Nanobody design against an Actinomadura metalloprotease

The target is a metalloprotease from Actinomadura, possibly a single domain of it: MRRTGRRTSRGRRTAWGGDGAVKVTVVRSGGFAGIRRRGEADSATDPMLARLAGRVDLSSVPPPGRIPDQFVYEIDIDGRHATVGEAQLSGPLRELVHHVLATGQPGG

The starting nanobody, numbered sequentially along its chain: EVQLVESGGGLVQAGGSLRLSCAASGSTVSKNNVGWYRQAPGKQRVVVASIDILGIIDYSNSVKGRFTISRDNAKNTVYLQMNSLKPEDTAVYYCWLLDSGGVPYWGQGTQVTVSS

Backbone model:
Amino acid sequence: MRRTGRRTSRGRRTAWGGDGAVKVTVVRSGGFAGIRRRGEADSATDPMLARLAGRVDLSSVPPPGRIPDQFVYEIDIDGRHATVGEAQLSGPLRELVHHVLATGQPGG
Amino acid sequence: EVQLVESGGGLVQAGGSLRLSCAASGSTVSKNNVGWYRQAPGKQRVVVASIDILGIIDYSNSVKGRFTISRDNAKNTVYLQMNSLKPEDTAVYYCWLLDSGGVPYWGQGTQVTVSS
Repeated sequence: MRRTGRRTSRGRRTAWGGDGAVKVTVVRSGGFAGIRRRGEADSATDPMLARLAGRVDLSSVPPPGRIPDQFVYEIDIDGRHATVGEAQLSGPLRELVHHVLATGQPGG
Repeated sequence: EVQLVESGGGLVQAGGSLRLSCAASGSTVSKNNVGWYRQAPGKQRVVVASIDILGIIDYSNSVKGRFTISRDNAKNTVYLQMNSLKPEDTAVYYCWLLDSGGVPYWGQGTQVTVSS
């Protein structure tokens, strides 16, 4: 990772609806198993990502309850962040999270 | 009442294979977090493998590449295929299930003994 220069700002974002580019990061943490898993995907190399992410509205997802042994999912879509529990993983959100964790890059 | 019954353990020489089975009742393996942990005498429990509610499979580093977790939803059963066994794999293996309320369950375990 020595080719990456230092930057004073991170997480540059394209304007939504501009060029259609999207980047998604998901971190699953906590849980009884304790095995953390991270995925990240970029529409430049992942042809399904823009469609999957376009069906998700993170602003409408309620915060997770306090269920001590369930996994918690931290989701970032182009700088829009949400933390969700397993109960909120349904519909388009579940599909996106599954895709990114199953096929995305683990990142570093 | 959730019940989990592990079977398939035994004595095997190093380099050998075993398949463990975990029959579940009172809850479904397809909709819950499920997995395996093991405990050797005098040691802490360690997680071996898991399948989460999305169907994503993870392994501990010590077994990755040698063990395979799977499930048969029609039989409501979780499996652990253990290949290239080492003496360090000697332990009681427990199947576990975490229900939608976050409550964990496990059975009484099955002994795996790997001789050198």

Every structure here is predicted, and every verdict on binding is computed from those structures rather than measured.

What happens when the nanobody receives p.Asp52Asn and p.Leu54Phe in CDR2, with p.Pro104Asp in CDR3? Predicted affinity decreases sharply, and no reliable binding pose emerges. In the starting design, our incumbent, Asp52 forms a salt bridge with target Arg28, Leu54 nestles among target Tyr73, Leu89, Arg94 and His98, and Pro104 lies against target Phe32. The round removes a charge pair, adds bulk in a pocket and sets a charge beside an aromatic ring, and any of these could be responsible.

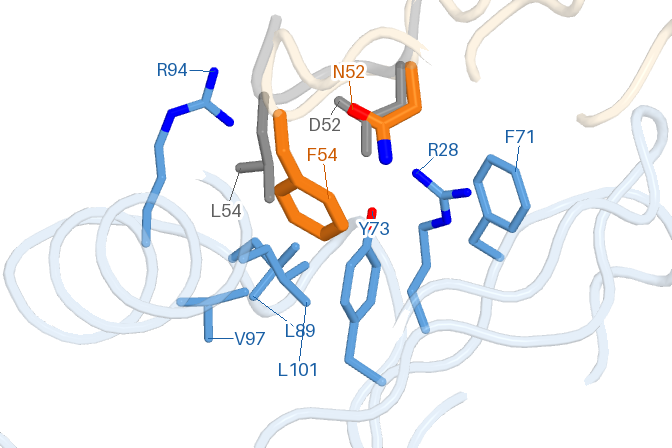
Old side chains are gray, new ones orange and target residues blue, with p.Leu54Phe and p.Asp52Asn overlaid on the incumbent's pose near target Arg28, Phe71 and Tyr73. The close-ups each come from a single predicted structure, whose polar contacts are dashed; the text goes by what most predictions agree on, which may be fewer bonds.

How does the design fare with p.Leu54Asp and p.Ile57Gln in CDR2, plus p.Gly102Asn in CDR3? It ranks far worse, and cannot be placed on the target with confidence. Ile57 hydrogen-bonds to target Arg37 through its backbone, which glutamine could also do, and Gly102 only grazes the target. The likelier culprit is aspartate at 54, since a charge is costly to bury where leucine sat.

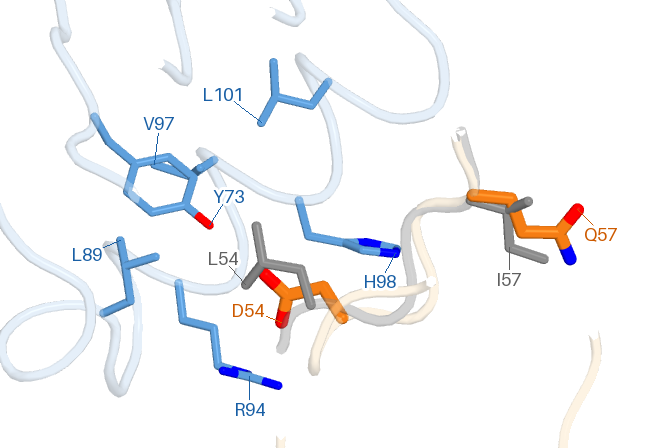
The replacements p.Leu54Asp and p.Ile57Gln are overlaid on the incumbent's pose, with target Tyr73, Leu89 and His98.

What about p.Ile53Ser in CDR2 together with p.Val103Gln in CDR3? The pair is expected to hurt badly, leaving no dependable pose. Ile53 rests against target Glu86 and makes a backbone hydrogen bond to target Arg94, while Val103 has no consistent contact. Suspicion therefore falls on serine, which offers much less packing surface.

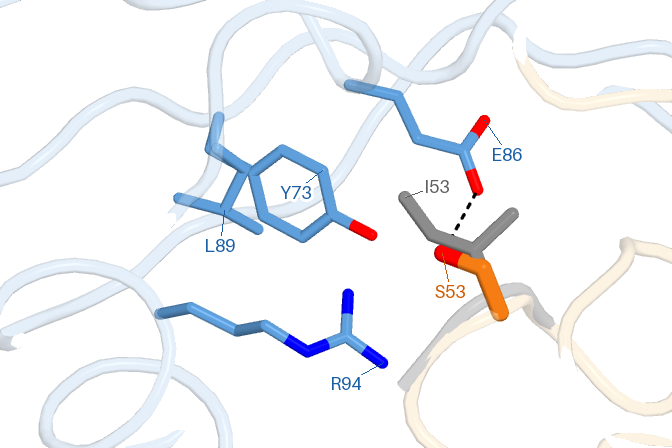
This view shows p.Ile53Ser with target Tyr73, Glu86, Leu89 and Arg94.

And p.Ile53Arg on its own? This is a large predicted loss, with the pose left uncertain. Arginine might seem a natural partner for target Glu86, but target Arg94 is also close. A long, charged chain probably makes a poor substitute for compact, hydrophobic isoleucine, and here the loss belongs to a single replacement.

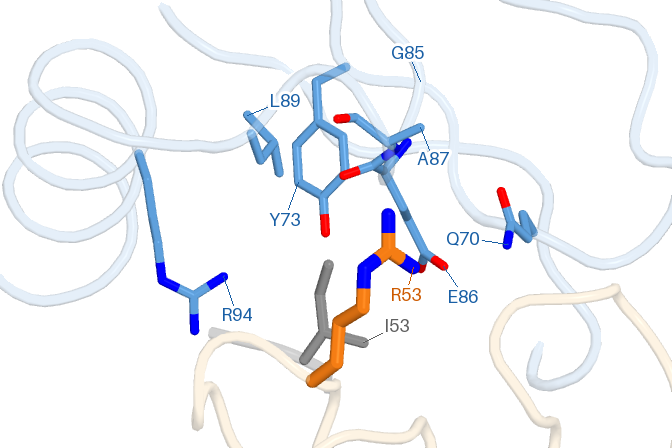
Here p.Ile53Arg is overlaid on the incumbent's pose near target Glu86, Leu89 and Arg94.

Suppose three CDR2 neighbors change at once, through p.Asp52Glu, p.Ile53Tyr and p.Leu54Lys? The variant ranks far worse and finds no convincing position on the target. Glutamate keeps the charge that pairs with target Arg28 but lengthens its reach, tyrosine adds a ring beside target Glu86, and lysine brings positive charge toward target Arg94. Their effects cannot be separated.

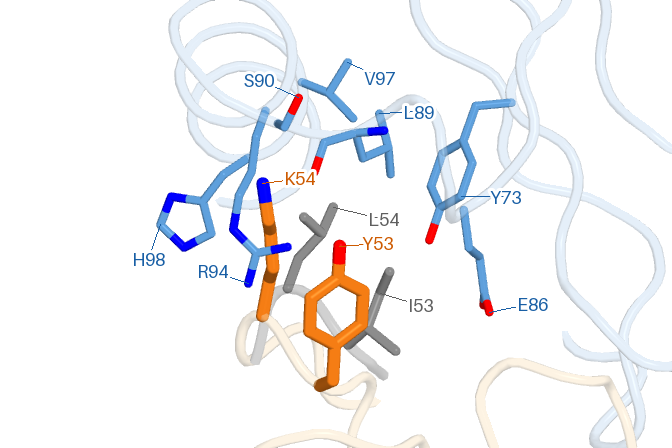
An overlay on the incumbent's pose shows p.Leu54Lys and p.Ile53Tyr with target Tyr73, Glu86 and Arg94.

Where do p.Leu54Ile, p.Ile56Tyr and p.Gly102His take us? Predicted affinity falls steeply, and the modelled pose is unreliable. Ile56 in CDR2 lies against target Arg37 and the helical residues His98 and Leu101, where tyrosine would need room for both a ring and a hydroxyl. Isoleucine at 54 remains hydrophobic but branches closer to the backbone, so shape may matter, although histidine at the edge of the interface could also contribute.

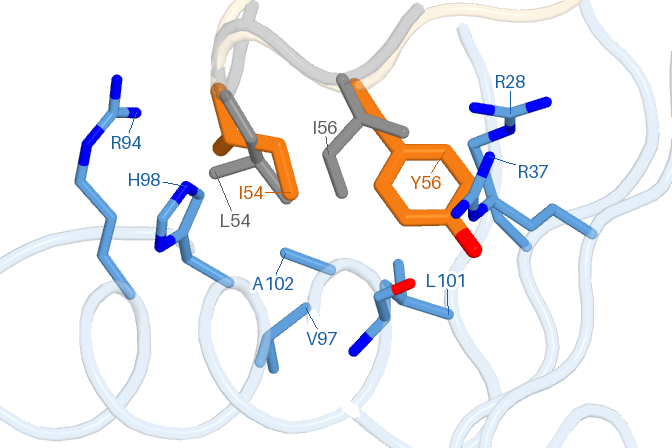
The replacements p.Ile56Tyr and p.Leu54Ile are overlaid on the incumbent's pose beside target Arg37, His98 and Leu101.

What follows from p.Asn33His in CDR1 combined with p.Leu54Arg? A large predicted loss follows, without a trustworthy complex. Asn33 touches target Phe71 and hydrogen-bonds to target Glu86, an arrangement that a larger ring may not reproduce. Arginine at 54 would also bring like charges together near target Arg94.

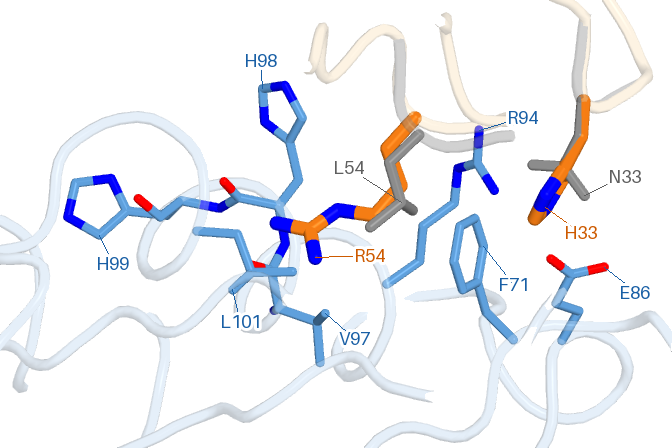
Overlaid on the incumbent's pose, p.Leu54Arg and p.Asn33His appear with target Phe71, Glu86 and Arg94.

How do p.Asp52Glu, p.Asp58Pro and p.Ser100Arg rank together? Far worse, with no settled pose. Asp58 in CDR2 forms salt bridges with both Arg28 and Arg37 on target strands, and proline can make neither. Ser100 in CDR3 bonds to target Gln70 through its backbone, so the disturbance to the two aspartates seems the stronger explanation.

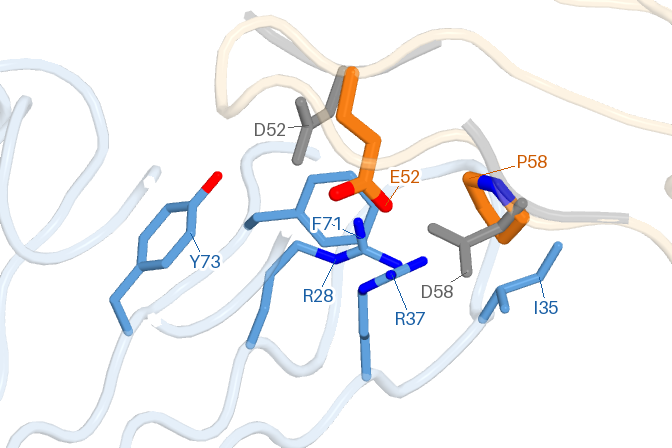
This overlay on the incumbent's pose shows p.Asp52Glu and p.Asp58Pro near target Arg28, Ile35 and Arg37.

What if p.Leu54Asp is paired with p.Pro104Asp? The combination is expected to hurt greatly, and the model cannot dock it confidently. Each replacement swaps a nonpolar contact for a carboxylate, one by target Tyr73 and Leu89, the other by target Phe32. Neither surface is likely to repay the cost of stripping water from a charge.

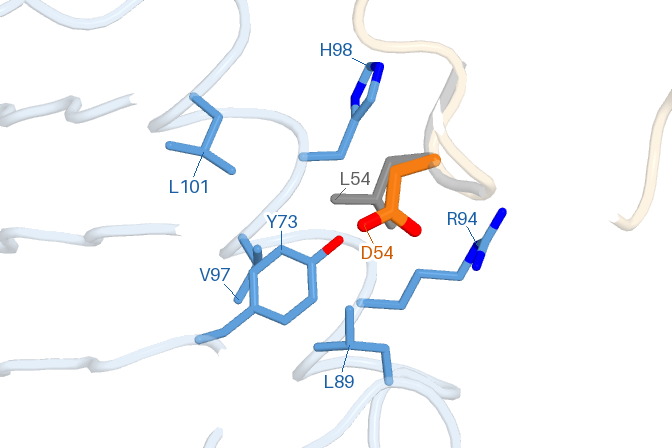
The replacement p.Leu54Asp is overlaid on the incumbent's pose among target Tyr73, Leu89, Arg94 and His98.

What do p.Asn33Ile, p.Leu98Lys and p.Ser100Gly do? Predicted affinity drops a long way, and the binding mode becomes unclear. Isoleucine cannot supply Asn33's hydrogen bond to target Glu86. Leu98 in CDR3 lies against target Phe32, Asp69 and Gln70, and lysine may sacrifice that fit despite the nearby acid, while glycine may loosen the loop.

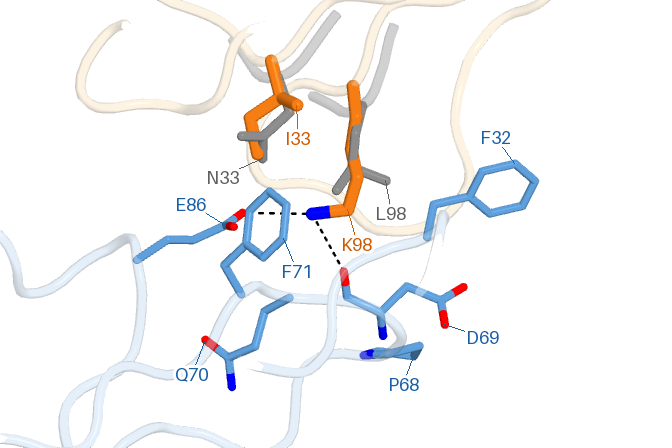
Here p.Leu98Lys and p.Asn33Ile appear with target Phe32, Asp69, Gln70 and Glu86.

What comes of p.Ser50Val alone, in CDR2? It ranks better and becomes the incumbent. Serine only brushes target Ala33 and Ile35, whereas valine sits against Ala33, plausibly because a small nonpolar side chain suits this nonpolar loop. Binder Trp96 loses its contact with that alanine, but binder Tyr37 gains a hydrogen bond to its backbone. Asp52 also adds a hydrogen bond to target Tyr73, and Asp58 settles against target Arg37.

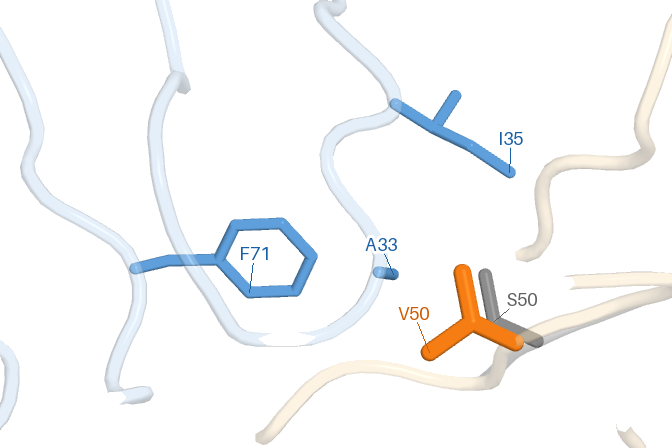
This view shows p.Ser50Val beside target Ala33, Ile35 and Phe71.

With Val50 in place, how do p.Ile53Thr, p.Ile56Phe and p.Tyr59Asp in CDR2 fare? They give a predicted loss and are dropped. Threonine trades packing against target Glu86 for a hydrogen bond, phenylalanine extends its contacts to target Ala102, and aspartate gives up a faint touch on target Ile35. Binder Tyr37 and Asp52 each lose a hydrogen bond to the target, and Asp58 loses its packing on target Arg37. New contacts at the replaced positions do not guarantee a better design.

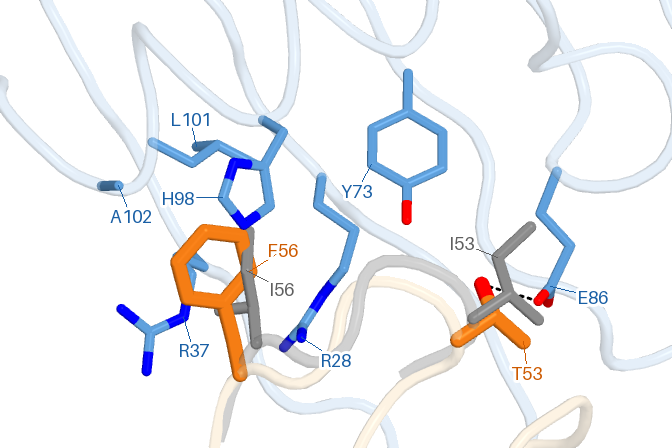
The replacements p.Ile56Phe and p.Ile53Thr are shown with target Glu86, His98, Leu101 and Ala102.

What is the effect of p.Asn32Asp in CDR1? The ranking is essentially unchanged, and the incumbent stays. Neither side chain makes a lasting contact with the target, which probably explains why the added charge matters so little.

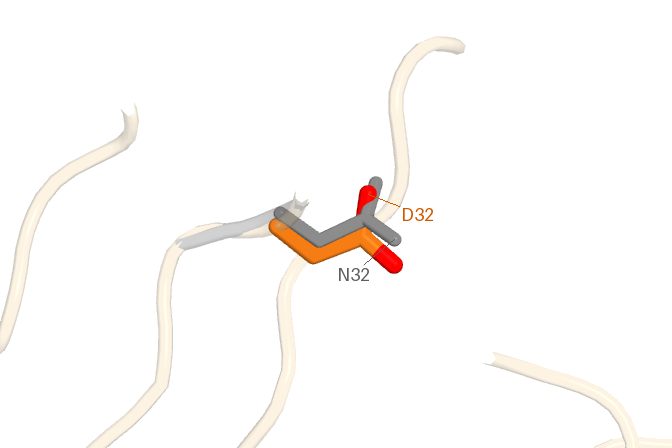
This view shows p.Asn32Asp, with no target residue close enough to be drawn.

How about p.Ile56Phe with p.Pro104Leu? Predicted affinity increases, and both replacements are carried forward. Phenylalanine keeps the contacts with target Arg37, His98 and Leu101 and reaches Ala102. Proline at 104 only skims target Asp69 in the incumbent, whereas leucine lies against target Phe32, and binder Trp96 regains target Ala33. The added hydrophobic packing appears to outweigh hydrogen bonds lost from binder Tyr37, Asp52 and Ile57, though neither replacement can claim the gain alone.

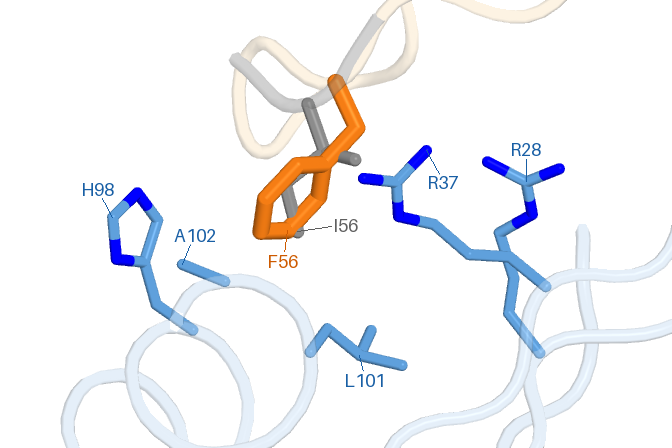
Here p.Ile56Phe appears with target Arg37, His98, Leu101 and Ala102.

Now what of p.Ile53Asn, with p.Trp96Met in CDR3? The design ranks far worse. Asparagine stays against target Glu86 and adds hydrogen bonds to it and, through the backbone, to target Arg94. Methionine keeps target Phe32 but loses Ala33. Although some contacts form elsewhere, binder Val50, Leu54 and Leu104 lose target Ala33, His98 and Phe32, respectively. The polar gains apparently cannot compensate for the disturbed packing.

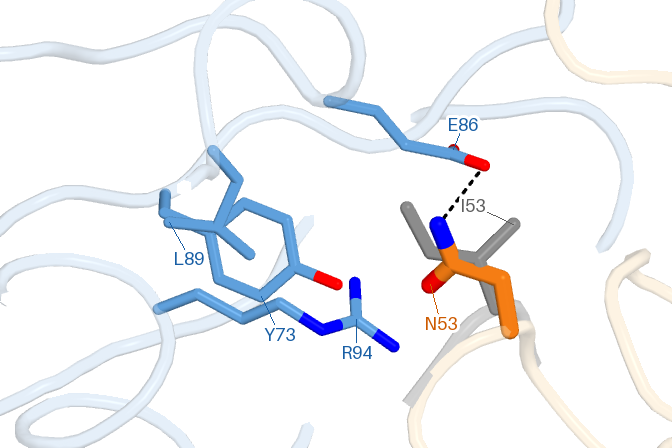
This view shows p.Ile53Asn with target Tyr73, Glu86, Leu89 and Arg94.

What happens with p.Asn33His and p.Leu54Ala? They are expected to hurt severely, and no credible pose is found. Alanine would leave mostly empty the space that leucine fills between target Tyr73 and the helix bearing Arg94 and His98. Histidine again puts the bond to target Glu86 at risk, so the blame may be shared.

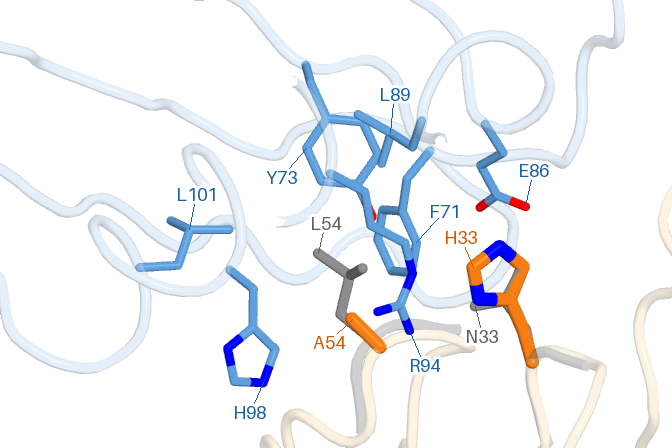
An overlay on the incumbent's pose shows p.Leu54Ala and p.Asn33His with target Tyr73, Glu86 and His98.

Where does the combination of p.Asn32Asp, p.Ile57Met and p.Tyr59Asp land? It brings a predicted gain and becomes the incumbent. Asp32 remains out of contact, Met57 only grazes target Arg37 as isoleucine did, and Asp59 lightly touches target Ile35 and Pro106. These contacts do not explain the result. The benefit may be indirect, since binder Val50 and Ser60 now meet target Ile35 and Asp52 sits more closely against target Arg28.

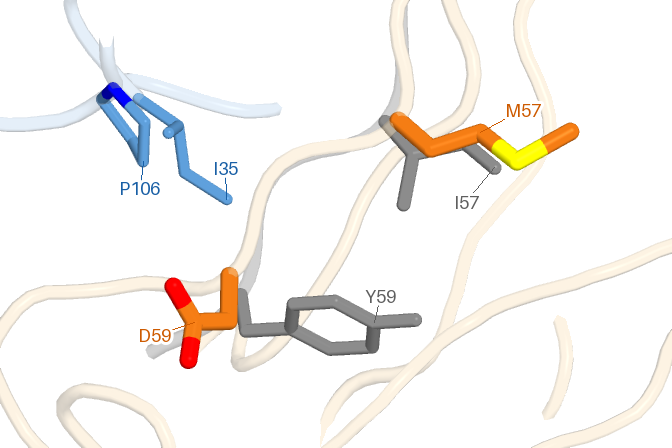
The replacements p.Tyr59Asp and p.Ile57Met are shown with target Ile35 and Pro106.

What does p.Asp52Leu do by itself? Predicted affinity decreases greatly, and confidence in the pose disappears. Aspartate lies against target Arg28 and Phe71 and forms a salt bridge with the arginine. Leucine could offer packing but no charge, which suggests that the ion pair is important.

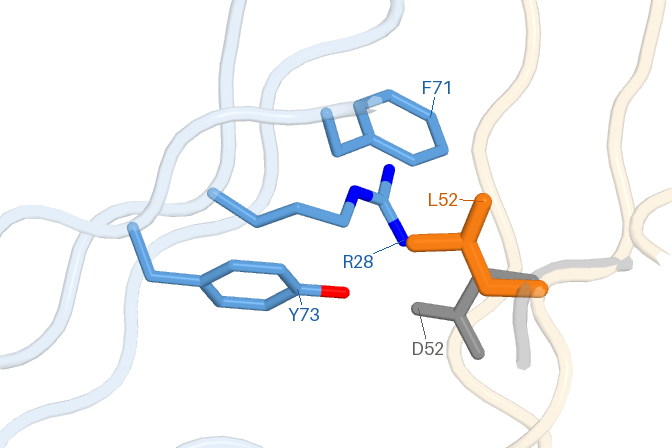
Here p.Asp52Leu is overlaid on the incumbent's pose beside target Arg28, Phe71 and Tyr73.

And how do p.Phe56Tyr, p.Asp58Thr and p.Gly101Arg fare? They rank far worse, with no well-defined complex. Threonine cannot maintain Asp58's salt bridges to target Arg28 and Arg37, and tyrosine adds a hydroxyl near target Leu101 and Ala102. Arginine adds bulk in CDR3, where glycine scarcely reaches target Ile67. The lost charge is a plausible cause, but is not isolated.

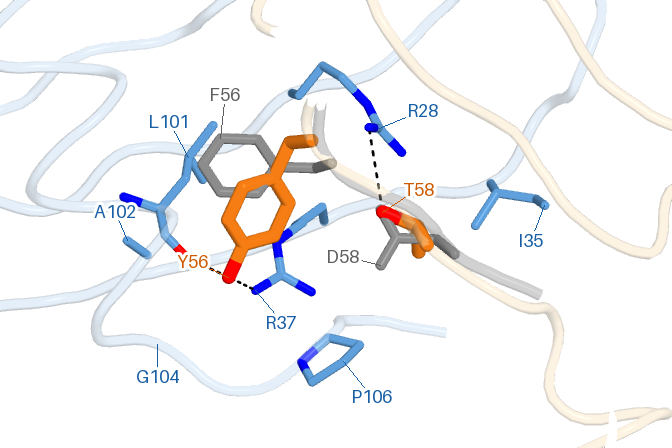
This view shows p.Phe56Tyr and p.Asp58Thr with target Arg28, Arg37, Leu101 and Ala102.

The best design carries p.Asn32Asp, p.Ser50Val, p.Ile56Phe, p.Ile57Met, p.Tyr59Asp and p.Pro104Leu. It ranks far better than the start and has a confidently predicted interface.

Its sequence is: EVQLVESGGGLVQAGGSLRLSCAASGSTVSKDNVGWYRQAPGKQRVVVAVIDILGFMDDSNSVKGRFTISRDNAKNTVYLQMNSLKPEDTAVYYCWLLDSGGVLYWGQGTQVTVSS

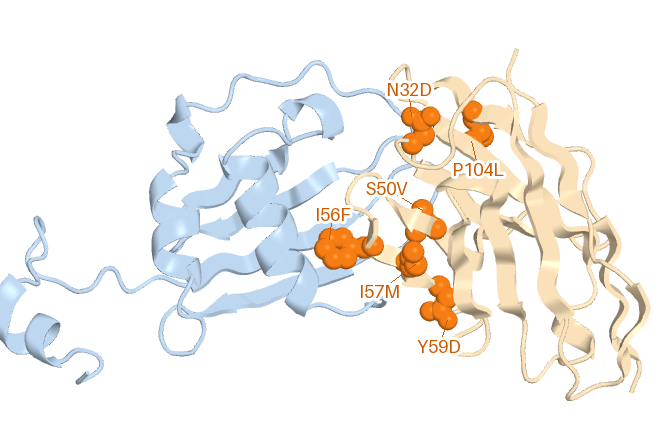
The final complex shows the target in pale blue and the binder in pale orange, with side chains that differ from the start as orange spheres.

So what does this target want from a binder? The predictions favor a CDR2 with aspartates at 52 and 58 facing target Arg28 and Arg37, isoleucine at 53 against target Glu86, and leucine at 54 among target Tyr73, Arg94 and His98. Phenylalanine at 56 is favored along the target helix, at least together with leucine at 104.

Around target Phe32, Ala33 and Ile35, the predictions favor hydrophobic cover from binder Tyr37, Val47, Val50, Trp96 and Leu104, with Val50 the one gain traced to a single replacement. Binder Asn33 supplies a hydrogen bond to target Glu86, while Leu98 and the neighboring CDR3 backbone hold target Gln70.

The predictions argue against removing or lengthening the acid at 52, removing the one at 58, putting polar or charged side chains at 53, and changing leucine at 54. The evidence is most direct for p.Asp52Leu and p.Ile53Arg, each tested alone. Every variant at 54 and 58 carries other replacements too, so those preferences remain inferences.